Student: The target is UPF0235 protein ENO80_14580, a bacterial protein.
Target sequence: MSQWYLKVRLTPRAGRNEVESWDGETLRVRVTAPPAEGQANKACRELLSKALDIPKSAIVLVQGAHSRDKVFRIEQGEPDIVGRFRRQ
Starting minibinder sequence: DLEALFIFLIKGNNEEEAKRRIRELIREAARSGELGEFRELRAFLNWAKDYLIAEAQKNNSPEIEELLEFLFQAFDIVDEEKERALRAAFQ

Predicted starting complex, target first:
Amino acid sequence: MSQWYLKVRLTPRAGRNEVESWDGETLRVRVTAPPAEGQANKACRELLSKALDIPKSAIVLVQGAHSRDKVFRIEQGEPDIVGRFRRQ
Amino acid sequence: DLEALFIFLIKGNNEEEAKRRIRELIREAARSGELGEFRELRAFLNWAKDYLIAEAQKNNSPEIEELLEFLFQAFDIVDEEKERALRAAFQ
């Protein structure tokens, strides 16, 4: 169980970088970076790395490079890690 | 119904048949060049991906992971064929 898949809805050009919410299926993420040339994707990966406390190298974009609806393969941690940091 | 057939094949451990049928659907859409067929195919692939992600998180197996990687590649192929069809339509 060393990998799992995380669905993300990414909003580029937002007012701040934040993990906005989790609805049980999709993580809503906001980044200030524009969508152009993979900038938003890179910013999203960096934010996920920080939020999940996982190296960037363990966060691989596997679908949705040109879409706001993305799938990342997470090669470390467990699926419940997302629910853990969302409980506030 | 493609979704029901996909579930049937997966539950029956017929992953190779599922791959073959998806490849066939891609070839048919490419042969036709119809943008609506690409749209419908993408919708099905997206549903199939969501189904397999859920299955992998419940009961991961090498076969499910292999099929997911196949689906990720299939999205790329469909997008390439759609671009080819669009270029052909504008010539």
The structures are predicted, and the binding changes come from a computational model that scores those predicted interfaces, so nothing here is measured. The first mutant of the starting design is Q57N + F75L, which shortens a polar side chain in helix 3 and swaps an aromatic for a smaller aliphatic one in helix 4. How does it do?

Tutor: Q57N + F75L is computed to be strongly favorable, and it becomes the current lead. The starting design has no reliable predicted pose, so there are no old contacts to compare. In the mutant, the binder's N57 hydrogen-bonds to the backbone of the target's Y5 and lies against the target's W4 and P79. L75 makes only slight contact with the target's Q63. N57 has the clearer role, perhaps because a short amide can be polar and still fit beside W4 and P79, but the two mutations came together, so the gain can't be assigned to either.

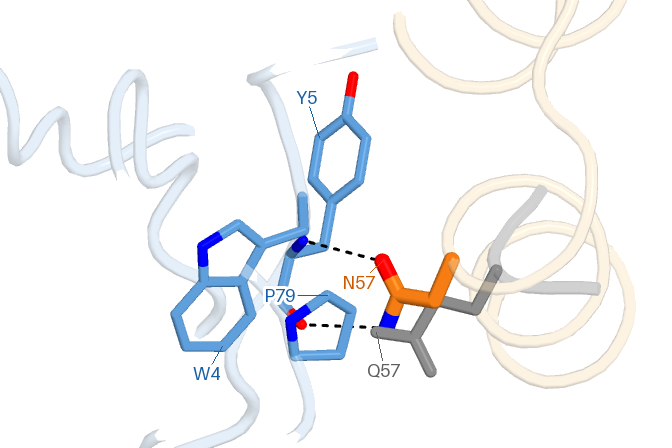
Close-up of Q57N, with the old side chain in gray, the new one in orange, and the target's W4, Y5 and P79 in blue. Throughout, dashed lines are the polar contacts of just the one model drawn; the discussion ignores those that don't recur across predictions.

Student: Next is L68F + F72H, both in helix 4. One mutation adds an aromatic ring, and the other replaces one with a more polar ring. What happens?

Tutor: This mutant is computed to be strongly unfavorable, so the current lead stays. In the lead, L68 packs against the target's Y5, while F72 covers Y5, V62, Q63 and V71. With both changed, the model no longer finds a dependable pose. A likely reason is that histidine is too polar for a patch that includes V62 and V71, though L68F could be just as much to blame.

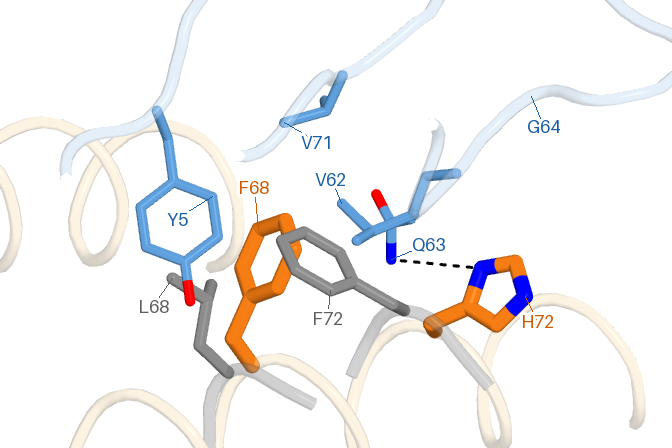
Close-up of L68F and F72H, with the target's Y5, V62, Q63, G64 and V71.

Student: What about N57G + E65A? Both mutations cut a polar side chain back to almost nothing, one in helix 3 and one in helix 4.

Tutor: N57G + E65A is computed to be strongly unfavorable, and the lead is unchanged. It gives up N57's hydrogen bond to the backbone of Y5 and its packing on W4 and P79. It also gives up E65's hydrogen bonds to the target's Q3 and Y5. The confident pose goes with them. Glycine and alanine have no polar side-chain group to replace those bonds, which probably matters, but the pair doesn't show which loss is worse.

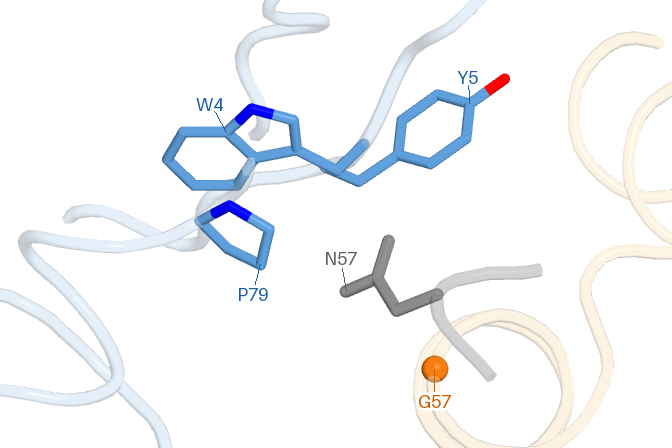
Close-up of N57G, with the target's W4, Y5 and P79.

Student: Now three at once: I53V in helix 3, with E65M and F72L in helix 4. Two trim hydrophobic side chains, and one replaces a charge with a hydrophobic side chain.

Tutor: The triple mutant is computed to be favorable, and it becomes the current lead. Some contacts shrink. V53 keeps Y5 but loses K7 and V71, M65 still packs on Q3 and Y5 without the hydrogen bonds, and L72 keeps V62, Q63 and V71 but lets go of Y5. In return, the binder's E69 now hydrogen-bonds to Y5 and packs on it, and the binder's D76 hydrogen-bonds to Q63. Perhaps the smaller side chains let those polar neighbors come closer. No single mutation can take the credit.

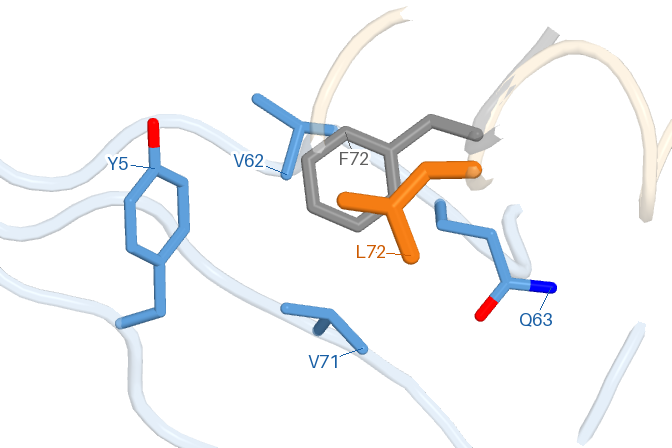
Close-up of F72L, with the target's Y5, V62, Q63 and V71.

Student: D76E keeps the negative charge in helix 4 and makes the side chain one carbon longer. Does the lead tolerate that?

Tutor: Not well: D76E is computed to be unfavorable, and the lead stays. D76 hydrogen-bonds to both the side chain of Q63 and the backbone of G64, but E76 keeps only the G64 bond. Elsewhere, N57 loses its packing on W4, and the binder's K49 ends up near the target's K7, two positive charges together. Since the charge at 76 is the same, the extra length is the likely problem.

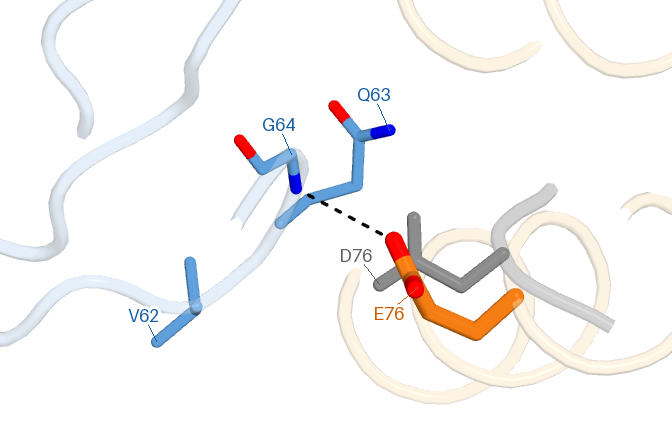
Close-up of D76E, with the target's V62, Q63 and G64.

Student: The next mutant is D50W + E69F + L75H. Two acids become aromatic, and a leucine becomes histidine.

Tutor: This one is computed to be strongly unfavorable, so the lead carries on. In the lead, D50 in helix 3 forms a salt bridge with the target's K7, though it also sits near the target's E25, a like charge. E69 in helix 4 bonds to Y5 and pairs with the target's R73, while L75 has only a light contact with Q63. The mutant has no trustworthy pose. Losing two acids that face positive target residues is a plausible cause, but three mutations at once can't be separated.

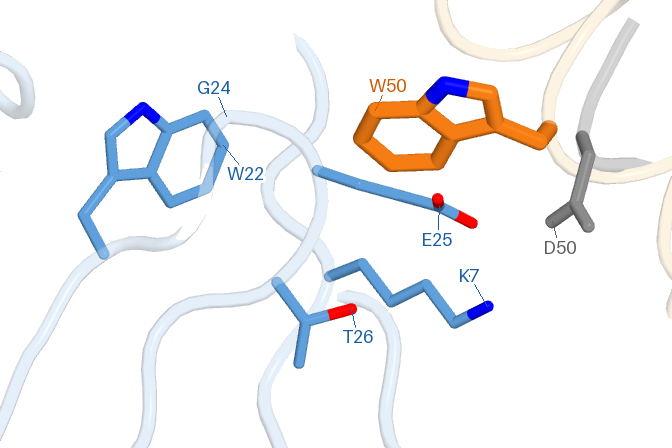
Close-up of D50W, with the target's K7, W22, G24, E25 and T26.

Student: Then E69I alone should be informative. It replaces the acid with a branched hydrophobic side chain.

Tutor: It is, because nothing else changes. E69I is computed to be strongly unfavorable, and the lead stays. E69 hydrogen-bonds to Y5, packs on it and forms a salt bridge with R73. Isoleucine can offer neither the charge nor the hydrogen bond, and the predicted pose is lost. The inference is that this spot needs a polar, negatively charged partner for Y5 and R73.

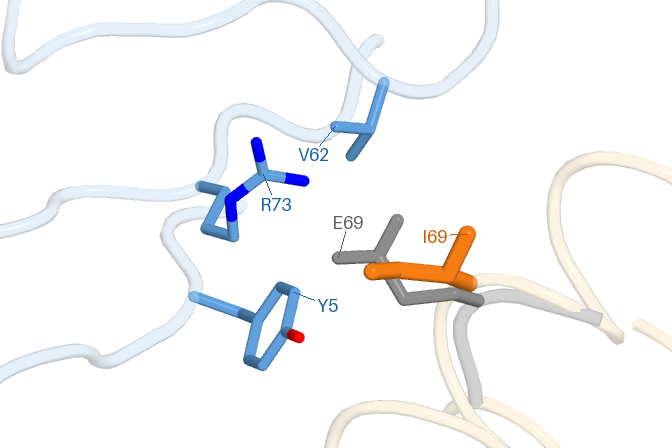
Close-up of E69I, with the mutant laid onto the earlier design's pose and the target's Y5, V62 and R73 shown.

Student: D50E + A56V makes two small enlargements in helix 3: a longer acid and a bulkier hydrophobic residue. Is either a problem?

Tutor: Together they are. The mutant is computed to be strongly unfavorable, and the lead remains. D50 has its salt bridge with K7 and its uneasy closeness to E25, while the small A56 packs on Y5. With E50 and V56, no pose is predicted with confidence. Added bulk at either position could be the reason, and this mutant can't say which.

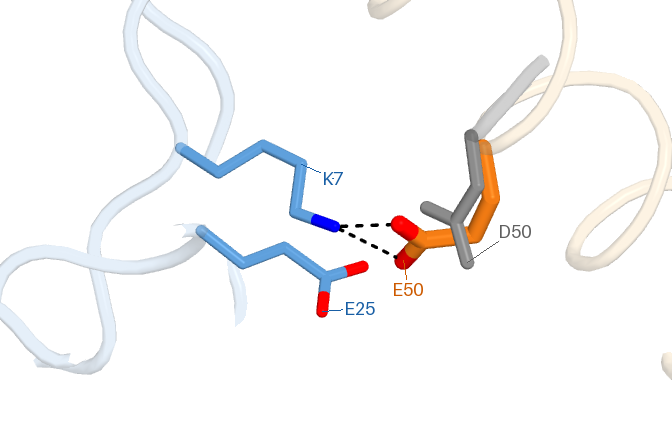
Close-up of D50E, with the target's K7 and E25.

Student: D50S goes the other way, to a small side chain with no charge. Doesn't that throw away the salt bridge?

Tutor: It does, yet D50S is computed to be favorable, and it becomes the current lead. S50 hydrogen-bonds to both K7 and E25, so a neutral polar group likely suits a site with one positive and one negative neighbor better than an acid that E25 repels. Elsewhere, K49 gains a hydrogen bond to Q63 and packing on V71, while L72 loses its contact with V62.

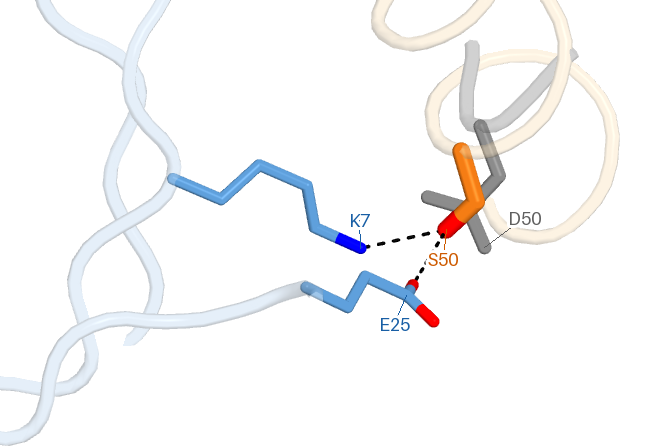
Close-up of D50S, with the target's K7 and E25.

Student: N14S + E40S puts serine at a loop position and at one in helix 3. What does the model say?

Tutor: N14S + E40S is computed to be strongly unfavorable, and the lead is kept. Neither position has a lasting contact with the target, before or after, so the contacts don't explain the drop. An effect on the binder's own fold is possible, but nothing here shows it.

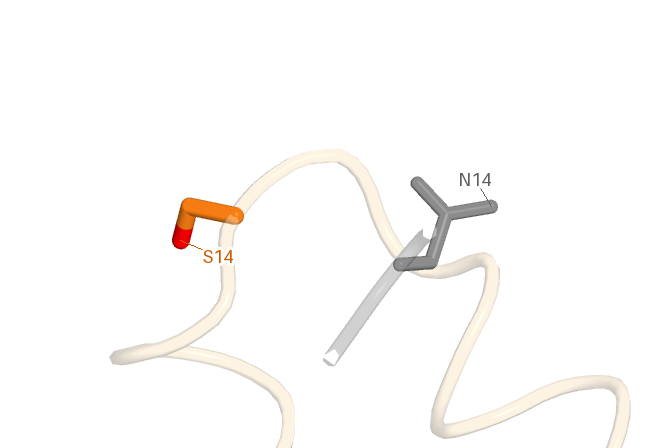
Close-up of N14S, with the old binder laid onto the new pose and no target residue close enough to be drawn.

Student: N46R adds a long, positively charged side chain to helix 3. Does it find a partner?

Tutor: N46R is computed to be neutral, so the lead stays as it is. N46 touches nothing on the target, whereas R46 forms a salt bridge with the target's D69. The charges match, but the new contact brings no predicted gain. Perhaps holding a long, flexible side chain in place costs about as much as the bridge returns.

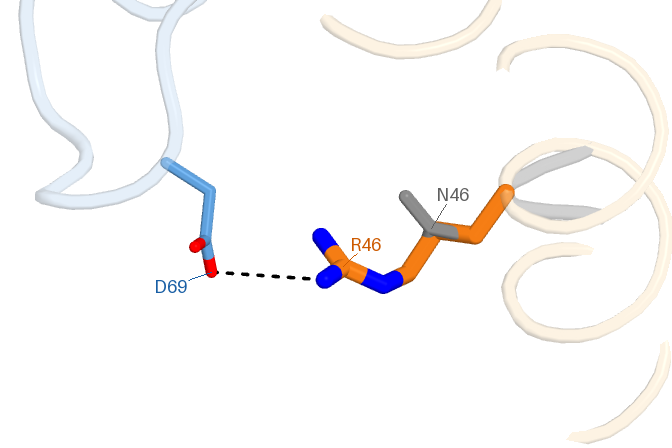
Close-up of N46R, with the target's D69.

Student: Next, K49V + L72F. A lysine in helix 3 becomes a small hydrophobic residue, and phenylalanine returns at 72.

Tutor: The pair is computed to be unfavorable, and the lead holds. V49 loses the hydrogen bond to Q63 and only grazes V71. F72 reaches Y5 and V62 as well as Q63 and V71, and L75 now packs on Q63. Against that, E69 loses its packing on Y5, and D76 loses its hydrogen bond to Q63 and its packing there. The lost polar contacts may outweigh the added hydrophobic ones, but the shares of the two mutations are unclear.

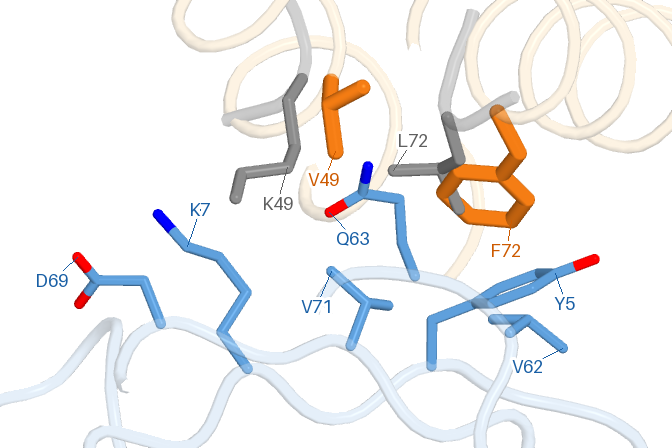
Close-up of K49V and L72F, with the target's Y5, K7, V62, Q63, D69 and V71.

Student: L72F + E83I + A85I keeps that phenylalanine and adds two isoleucines further along helix 4.

Tutor: This mutant is computed to be strongly unfavorable, and the lead doesn't change. F72 again spreads over Y5, V62, Q63 and V71, but E69 loses both its hydrogen bond to Y5 and its packing there, and D76 loses its bond to Q63. Positions 83 and 85 have no steady contact with the target before or after. The visible changes therefore center on 72, though the isoleucines could still matter in other ways.

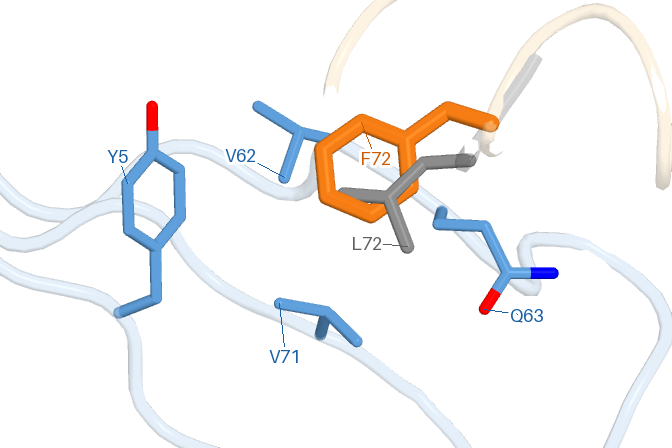
Close-up of L72F, with the target's Y5, V62, Q63 and V71.

Student: So what does L72F do on its own?

Tutor: L72F alone is computed to be strongly unfavorable, so the lead keeps L72. The ring gains Y5 and V62, yet E69 loses its packing on Y5, and D76 loses its hydrogen bond to Q63 and its packing there. More hydrophobic contact is not better here. The likely reason is size: the larger ring seems to disturb the polar contacts on either side.

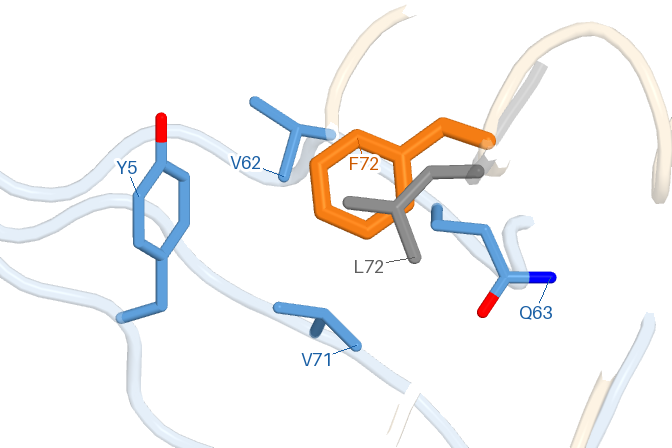
Close-up of L72F as a single mutation, with the target's Y5, V62, Q63 and V71.

Student: Could partners rescue it? N46R + M65E + L72F adds the arginine and brings back glutamate at 65.

Tutor: The triple mutant is computed to be unfavorable, and the lead stays. R46 pairs with the target's D69, E65 hydrogen-bonds to Q3 and Y5, and L75 packs on Q63. But the binder's E69 loses everything it had: the hydrogen bond and packing on Y5, and the salt bridge with R73. That loss probably weighs heavily, since E69I alone was also costly.

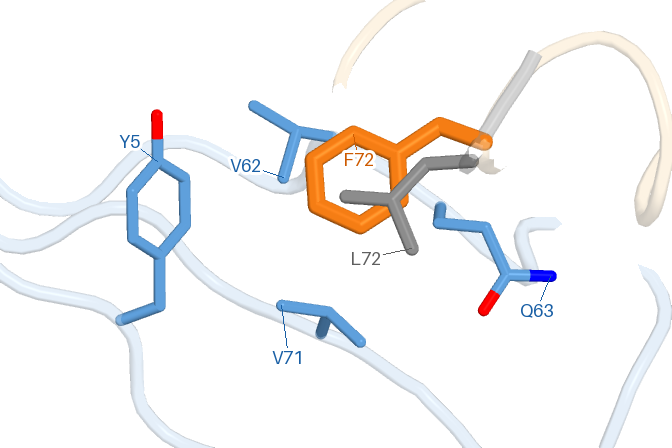
Close-up of L72F in the mutant with N46R and M65E, with the target's Y5, V62, Q63 and V71.

Student: And L52F + E83I, a larger hydrophobic residue in helix 3 and a charge removed in helix 4?

Tutor: L52F + E83I is computed to be neutral, so the lead is unchanged. Neither position has a steady target contact in either version, which fits the lack of change.

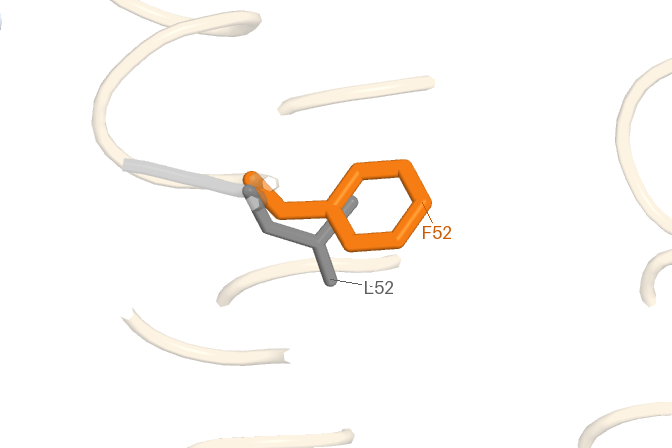
Close-up of L52F, with no target residue close enough to be drawn.

Student: Which design comes out best, and what does this target want from a binder?

Tutor: The best is the lead set by D50S. It carries D50S, I53V, Q57N, E65M, F72L and F75L, and is predicted to bind far better than the starting design.
Final sequence: DLEALFIFLIKGNNEEEAKRRIRELIREAARSGELGEFRELRAFLNWAKSYLVAEANKNNSPEIMELLEFLLQALDIVDEEKERALRAAFQ

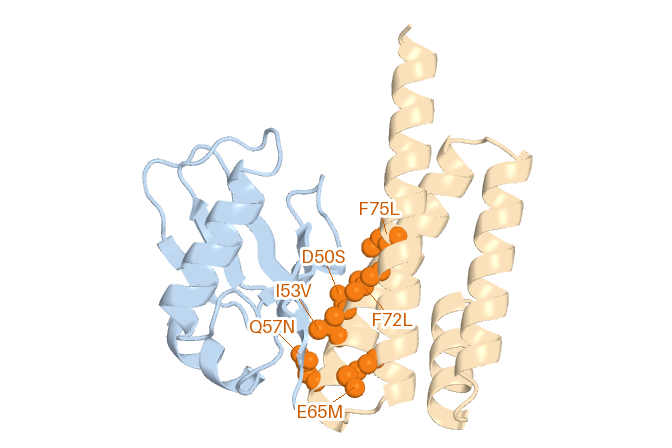
The whole final complex, with the target in pale blue, the binder in pale orange, and the side chains that differ from the start as orange spheres.

Tutor: The predicted interface rests on helices 3 and 4, and much of it gathers around the target's Y5. The predictions favor modest hydrophobic side chains there: V53, A56, M65 and L68 all touch Y5, while L72 covers Q63 and V71. Position 72 has the clearest size limit, since phenylalanine alone is strongly unfavorable despite touching more.

Polar contacts need equal care. An acid at 69 serves Y5 and R73, and isoleucine alone fails there. At 76, aspartate suits Q63 and G64 better than the longer glutamate. Between K7 and E25, a small neutral serine at 50 is favored over aspartate. N57, beside W4 and P79, and K49, near Q63 and V71, look useful, but their replacements were tested only alongside other mutations, so that advice is tentative.

What to avoid, then, is extra bulk at 72, a lost charge at 69, and the belief that every new contact helps: the salt bridge from R46 gained nothing. Nor is a position safe to change just because it is far from the target, as N14S + E40S shows.